# A nanobody against an ester cyclase

A lone histidine, set in a loop beside several hydrophobic side chains, marks this site on an ester cyclase from unclassified Acidobacteriota. All structures and effects described here come from computation, and none has been measured experimentally.

Target sequence: MTSAEIRAFCERFAKAWERSDVAALSACYAEDCEVVSPIFHTLRGRAEVETSFRDLFQAFSDYSIRVNDMIIDSDGGGRAALVWMAQSTHRGPIFGMPASGRRIESQVAFIMTLKDGRIASERRIYDFTGRLIQMGVLKAKTA

Starting nanobody, numbered sequentially rather than by an antibody scheme: DVQLVESGGGLVQPGGSLRLSCAASESLSRFRYMAWYRQGPGEQRELVAVIIDDGSSNYADSVKGRFTISRDNAKNMVYLLMSNLRPEDTAVYYCNRLSGRPWGQGTQVTVSS

Computed backbone of the complex, before any changes:
């Protein structure tokens, strides 16, 4: 893929997240993809990724983002890094954690390898401990 | 995937104590977040306690002050010390990574007079 094509892909991907559009997001992934994240661990295949988006957006239905950085490498079949600030309200149960009603804010980095215009592999990087503290699942240590 | 085996459950009277153990098939130092969950009759599985790799922990309100989670990474063990047990603590208890899969068989705790 050219750098322009990778940038257009990343813009469509970010827009699909912003709309909480599970079908559009699922379509961004290769059928045999692998996704690694702090909350979902390893997801294998488009079907598991699609389920994870449904679980996520039923718990965080007002998800909004502001893209801070986009790094594109067209060598070796195409790679990208997206960095954004995410904000949402924890309105539904997720992974045995009841809805807290709290606002969650965190910076997220996505490291993606593309194949045939779709995500073949993705690693998501964010401060999961910080999210758990904001949700009330963990308490910050007192100094 | 890590294999987790829960043990230490049993029948206990109200006010009693139990210590649950969770043996991991691989090094716990790889897993920042470990947790105990429970599932009562006809209920969904709920988070009971969580511990992270620095020893920090937190608890569901229903067990706070009565239960203590701990981990021993050198022995690949996670523990749940339960004190002042109540009939509502009756459940199958499961150990896992926070938000992890798959689930083990669990260990039954029954609190009745």
């Amino acid at each position: 893929m050219t750098s322009a094509e990778i940038r257009a892909f990343c813009e469509r991907f970010a827009k699909a997240w912003e709309r909480s559009d599970v079908a559009a997001l699922s379509a961004c992934y290769a059928e045999d993809c692998e996704v690694v994240s702090p909350i979902f661990h390893t997801l294998r295949g488009r079907a598991e990724v699609e389920t994870s988006f449904r679980d996520l957006f039923q718990a965080f239905s007002d998800y909004s983002i502001r893209v801070n950085d986009m790094i594109i490498d067209s060598d070796g079949g195409g790679r990208a890094a997206l960095v954004w600030m995410a904000q949402s309200t924890h309105r539904g149960p997720i992974f045995g954690m009841p809805a807290s009603g709290r606002r969650i804010e965190s910076q997220v980095a996505f490291i993606m390898t593309l194949k045939d215009g779709r995500i073949a592999s993705e690693r998501r990087i964010y401060d999961f401990t910080g999210r758990l503290i904001q949700m009330g699942v963990l308490k910050a240590k007192t100094a | 995937d890590v294999q987790l085996v829960e043990s230490g459950g049993g029948l206990v009277q109200p006010g009693g104590s139990l210590r649950l153990s969770c043996a991991a098939s691989e090094s716990l130092s790889r897993f920042r977040y470990m947790a105990w969950y429970r599932q009562g009759p006809g209920e969904q599985r709920e988070l009971v306690a969580v511990i992270i790799d620095d020893g920090s922990s937190n608890y569901a309100d229903s067990v706070k002050g009565r239960f203590t989670i701990s981990r021993d990474n050198a022995k690949n063990m996670v523990y749940l010390l339960m004190s002042n047990l109540r009939p509502e603590d009756t459940a199958v208890y499961y150990c896992n990574r926070l938000s992890g899969r798959p689930w083990g068989q669990g260990t039954q705790v029954t609190v009745s007079s």

Initially, the binder's CDR3 meets the target loops bearing His41 and Phe95, Tyr33 of CDR1 rests against the helix carrying Phe128 and Thr129, and CDR2 faces the C-terminal loop around Leu138. Each candidate is made from the template, the best design so far, and compared with it. Mutated positions always belong to the binder.

## CDR2 and the target's C-terminal loop

The first candidate changes Ser56 to Leu and Asn58 to Gly in CDR2, and ranks far higher, becoming the template. The contacts do not explain why. Asn58 gives up hydrogen bonds to the backbone of target Gly136 and Val137, Leu56 only grazes the target, and binder Asp54 loses its salt bridge to Lys141. Those polar contacts appear dispensable.

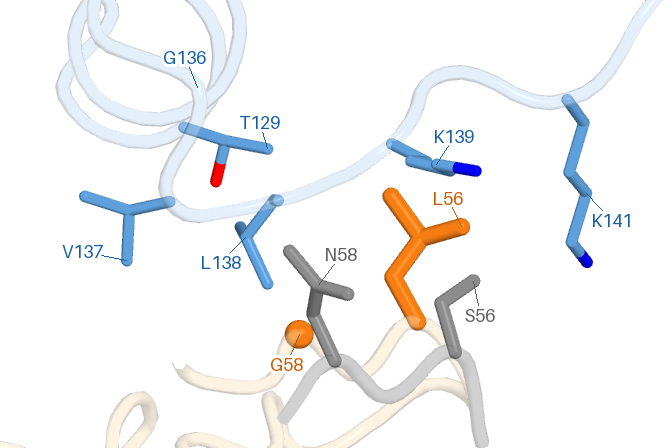
Ser56 to Leu and Asn58 to Gly near target Val137, Leu138 and Lys141, with old side chains gray, new ones orange and target residues blue. These views use one predicted model apiece and draw its polar contacts as dashes; some don't hold up in repeat predictions, and the text doesn't count them.

Combining Ile52 to Leu and Ser57 to Leu in CDR2 with Ser99 to Trp in CDR3 gives a poorer predicted binder, which is set aside. Leu52 packs against target Thr129 and Leu138, while Leu57 makes little contact. Trp99 reaches Ile39, Phe95, Met97 and Phe128, but trades serine's hydrogen bond to the Ile39 backbone for one to the Phe95 backbone. More hydrophobic contact does not guarantee a better rank.

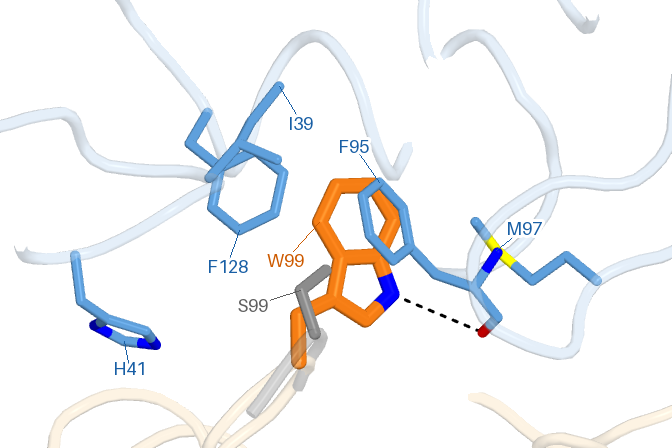
Ser99 to Trp among target Ile39, Phe95, Met97 and Phe128.

With Gly58 to Thr and Tyr59 to His in CDR2, again alongside Ser99 to Trp, the design ranks far worse and the template stands. No reliable binding mode emerges. Trp99 allowed one in the previous candidate, so suspicion falls on its new companions beside target Val137, or on the combination.

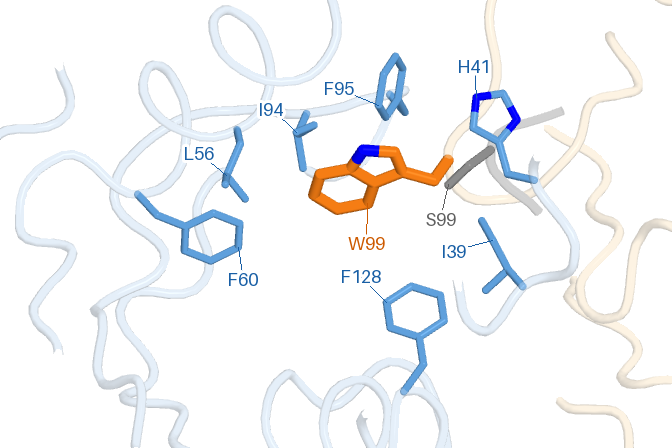
Ser99 to Trp with target Ile39, His41, Phe95 and Phe128.

## CDR3 and the His41 loop

Arg32 to Ile in CDR1, Leu56 to Pro and Arg97 to Val in CDR3 together rank far lower and are discarded. None of the new residues keeps a stable contact, whereas Arg97 lay against target His41. Binder Leu98 also loses its backbone hydrogen bond to His41, a loss that a new salt bridge from binder Arg101 to target Asp55 apparently cannot offset.

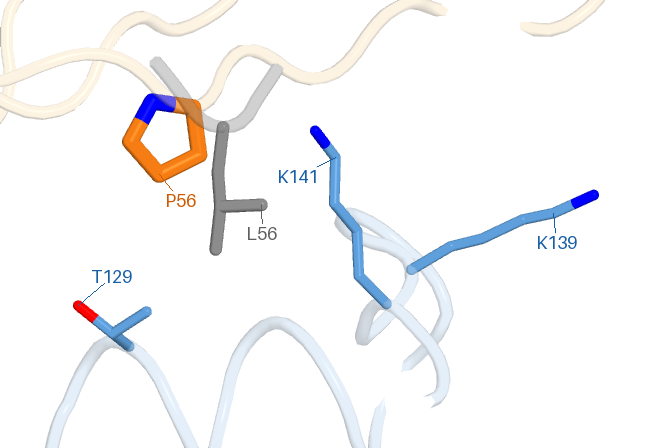
Leu56 to Pro near target Thr129, Lys139 and Lys141.

A candidate carrying Ile52 to Val, Arg97 to Pro and Ser99 to Asn ranks better and becomes the template. Pro97 still lies against target His41 and adds a backbone hydrogen bond to it, perhaps because its ring holds CDR3 in a suitable shape. Asn99 preserves the bond to the Ile39 backbone and now packs on Ile39 as well as Phe95. Val52 settles against Leu138, and binder Arg32 gains a hydrogen bond to Thr129. The individual contributions cannot be separated.

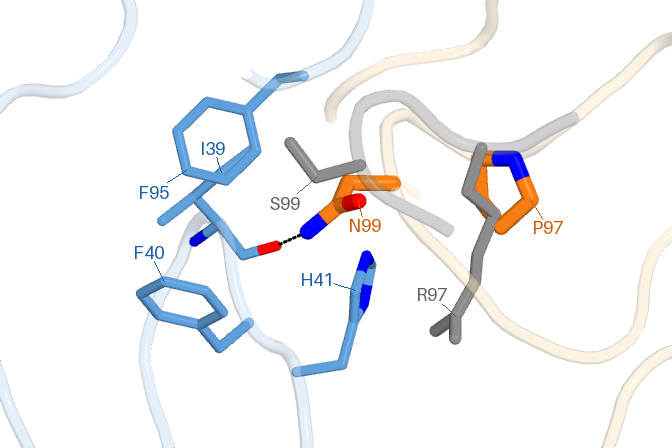
Arg97 to Pro and Ser99 to Asn beside target Ile39, Phe40, His41 and Phe95.

Introducing Val50 to Tyr in CDR2, Gly58 to Phe and Asn99 to Trp yields a much poorer predicted binder, and none is retained. The model cannot place this nanobody with confidence. Two new rings may crowd target Leu138, where Val50 packed, while the third replaces the side chain bonded to Ile39.

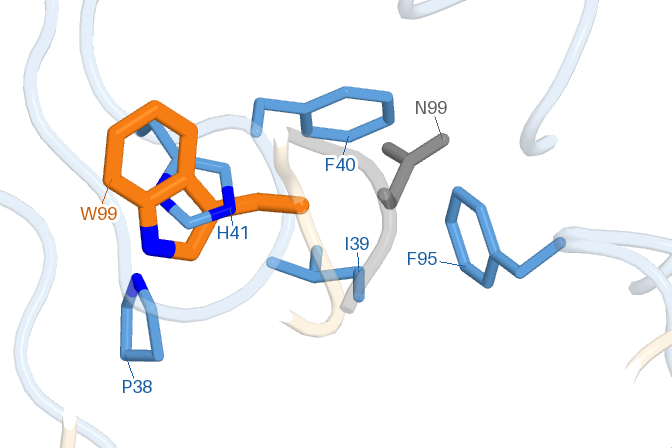
Asn99 to Trp, laid onto the earlier design's pose, near target Ile39, His41 and Phe95.

## The backbone from Lys139 to Lys141

Changing Arg32 to Lys, Gly58 to Leu and Tyr59 to Val raises the rank, and this design takes over as template. Where glycine offered almost nothing, Leu58 packs against target Leu132, Leu138, Lys139 and Ala140. Binder Val59 and Ser57 form backbone-to-backbone hydrogen bonds with Lys139 and Lys141 respectively, and framework Thr68 also bonds to Lys141. The pattern resembles β-strand pairing, which suits valine. It plausibly outweighs the loss of the bond from position 32 to Thr129 and of some packing by binder Tyr33, Val52 and Leu56.

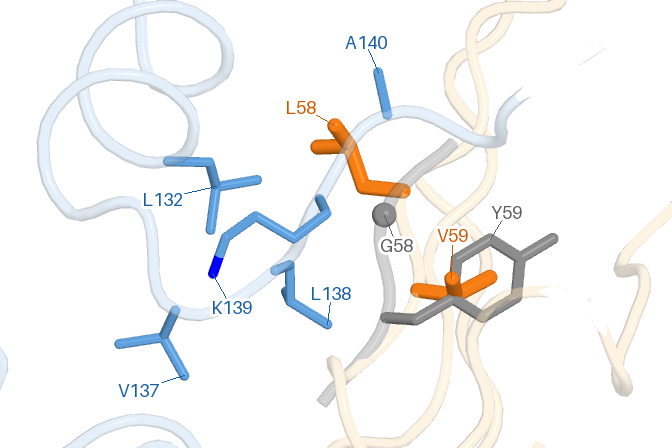
Gly58 to Leu and Tyr59 to Val along target Leu138, Lys139 and Ala140, with Leu132 nearby.

## The Phe128 helix and neighbouring loops

Tyr33 to Phe, paired with Leu56 to Ile, ranks far lower and is dropped. Both mutations look conservative, yet no dependable pose remains. Tyr33 packs on target Phe128 and Thr129 and hydrogen-bonds to both the side chain and backbone of Thr129. Because Leu56 only brushes the helix, the missing hydroxyl is the likelier cause.

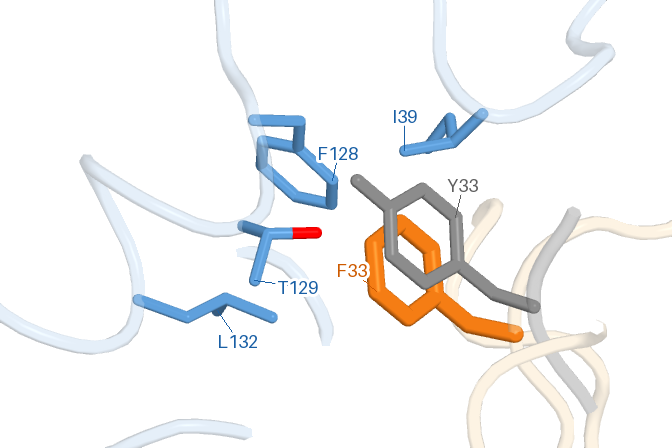
Tyr33 to Phe beside target Phe128, Thr129 and Leu132.

When Tyr33 to Phe comes with Pro97 to Glu, the result again ranks far worse, leaving the template unchanged. The binding mode is uncertain here too. Besides removing the hydroxyl, this pair puts a flexible, charged residue where proline met target His41.

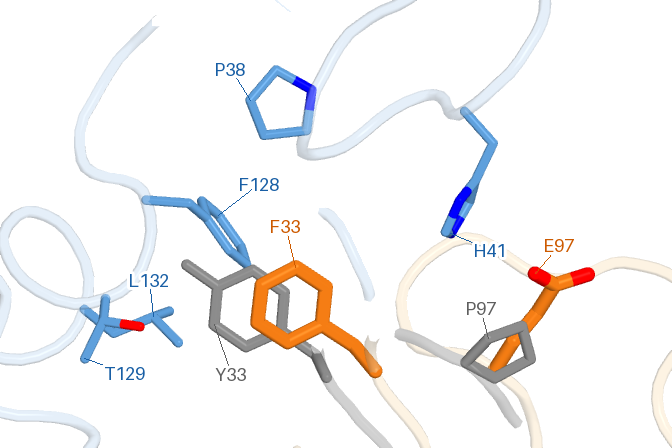
Tyr33 to Phe and Pro97 to Glu with target His41, Phe128 and Thr129.

Leu56 to Ser with Gly100 to Leu in CDR3 makes a far poorer predicted binder and is not kept. Leu100 gains packing on target His41, but Ser56 has no lasting contact. Binder Leu58 loses Ala140, Leu98 loses Ile39, and Thr68 no longer bonds to Lys141. Losses so widely spread suggest a shift in how the nanobody sits.

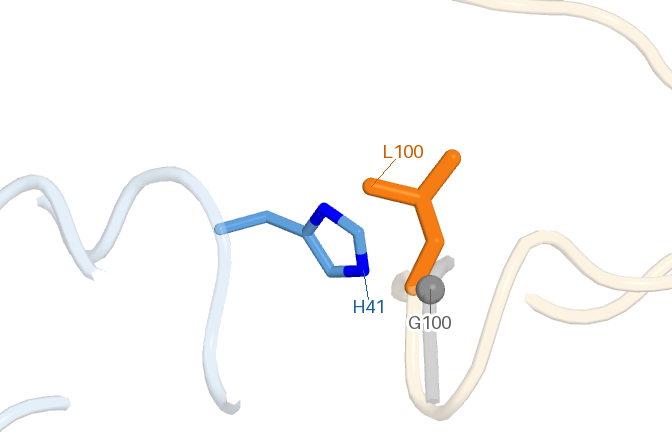
Gly100 to Leu beside target His41.

The combination of Val52 to Ile, Leu56 to Gln and Leu98 to Tyr in CDR3 ranks far below the template, which stays. No convincing complex is predicted. Leu98 normally packs against target Ile39 and Phe128 while its backbone bonds to His41. A larger, more polar tyrosine may fit poorly there, though the CDR2 mutations could contribute.

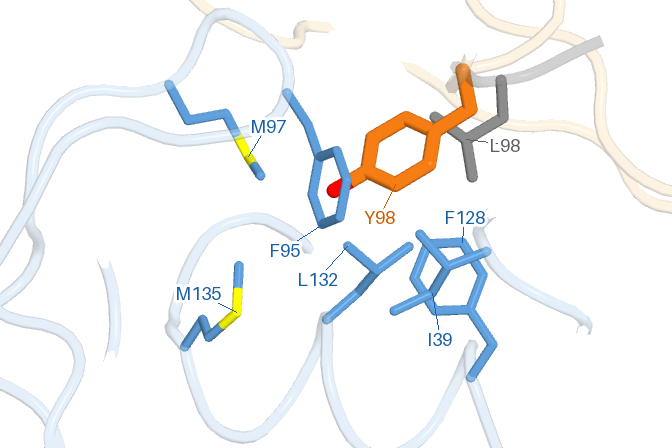
Leu98 to Tyr among target Ile39, Phe95, Phe128 and Leu132.

A much lower rank follows Val50 to Ala and Pro97 to Val, so neither is carried forward. Val97 still packs on target His41 but lacks proline's backbone hydrogen bond, suggesting that loop geometry matters beyond hydrophobic contact. Ala50 loses valine's light touch on Leu138, and binder Leu58 stops packing on Lys139.

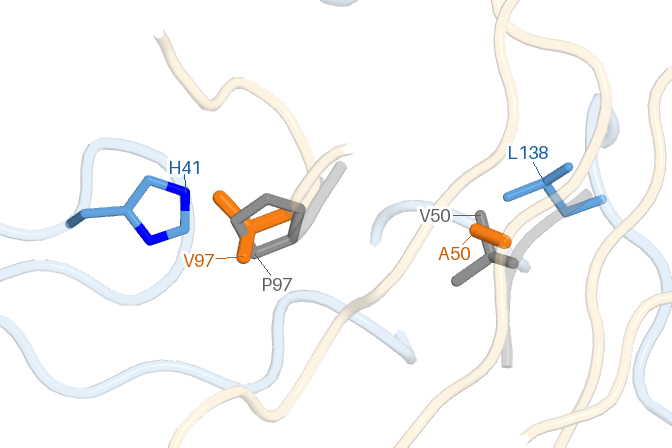
Pro97 to Val and Val50 to Ala with target His41 and Leu138.

Taken together, Tyr33 to Glu, Leu56 to Tyr and Gly100 to Ser rank far worse and are rejected. The nanobody's placement becomes unreliable. Glutamate can accept hydrogen bonds, but it brings a charge instead of a ring to target Phe128. The other two positions had only marginal contacts, although their shapes may matter.

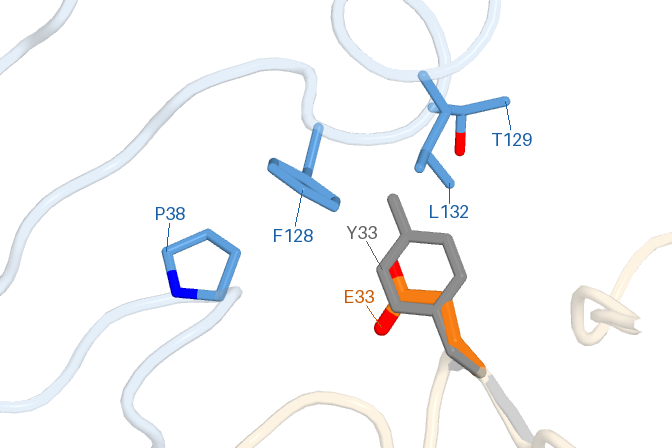
Tyr33 to Glu, laid onto the earlier design's pose, near target Phe128, Thr129 and Leu132.

Tyr33 to Ile with Leu56 to Gln is a much poorer predicted binder, and the template holds. Again no trustworthy pose is found. Isoleucine is hydrophobic but, like phenylalanine, has no side-chain group that can bond to target Thr129.

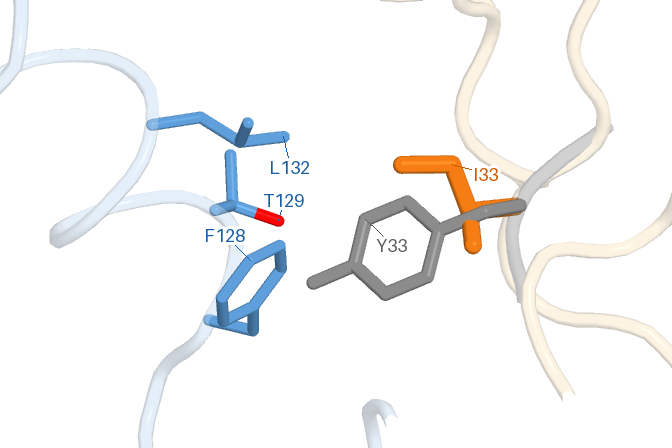
Tyr33 to Ile, laid onto the earlier design's pose, near target Phe128 and Thr129.

Changing Pro97 to Ala and Asn99 to Ile lowers the rank sharply, and both are discarded. The model settles on no clear binding mode. Alanine releases proline's constraint beside target His41, and the isoleucine side chain cannot hydrogen-bond to the Ile39 backbone, so either could unsettle CDR3.

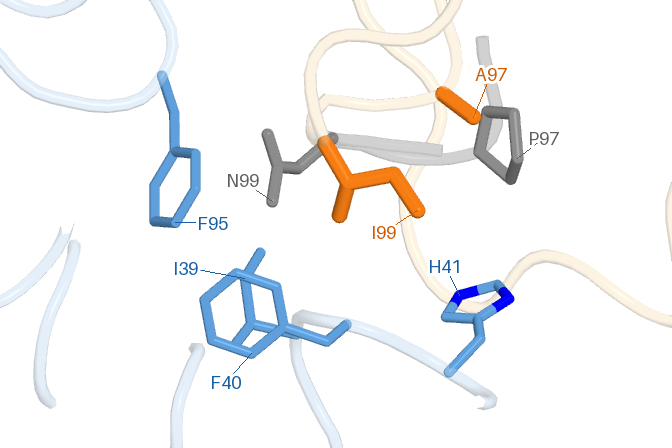
Pro97 to Ala and Asn99 to Ile beside target Ile39, His41 and Phe95.

## The interface as a whole

The best design is the seventh candidate, which ranks far above the start and has a confidently predicted interface. It carries the substitutions Lys32, Val52, Leu56, Leu58, Val59, Pro97 and Asn99.

Final sequence: DVQLVESGGGLVQPGGSLRLSCAASESLSRFKYMAWYRQGPGEQRELVAVIVDDGLSLVADSVKGRFTISRDNAKNMVYLLMSNLRPEDTAVYYCNPLNGRPWGQGTQVTVSS

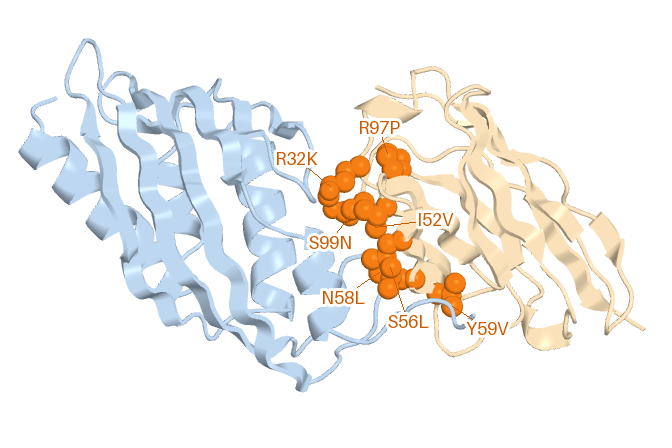
The final complex, with the target pale blue, the binder pale orange and side chains that differ from the start as orange spheres.

Every candidate combines mutations, so preferences at single positions remain inferences. At the target helix, the predictions favor Tyr33, with a ring for Phe128 and a hydroxyl for Thr129. At the His41 loop they favor rigid Pro97, aliphatic Leu98 and a small hydrogen-bonding residue at 99, such as Asn. Along the C-terminal loop they favor Leu58 against Leu132 and Leu138, flanked by backbone pairing from binder positions 57 and 59. Binder Leu47 supports these contacts at target Gly96 and Met97, as does a salt bridge from binder Arg101 to target Glu48.

The predictions argue against replacing Tyr33 or Pro97 and against bulky aromatics at 98 or 99. Leu56 also seems worth keeping despite its sparse contacts, since every candidate that replaces it ranks far lower. Above all, they disfavor hydrophobic bulk gained at the expense of hydrogen bonds to Thr129 and the His41 loop.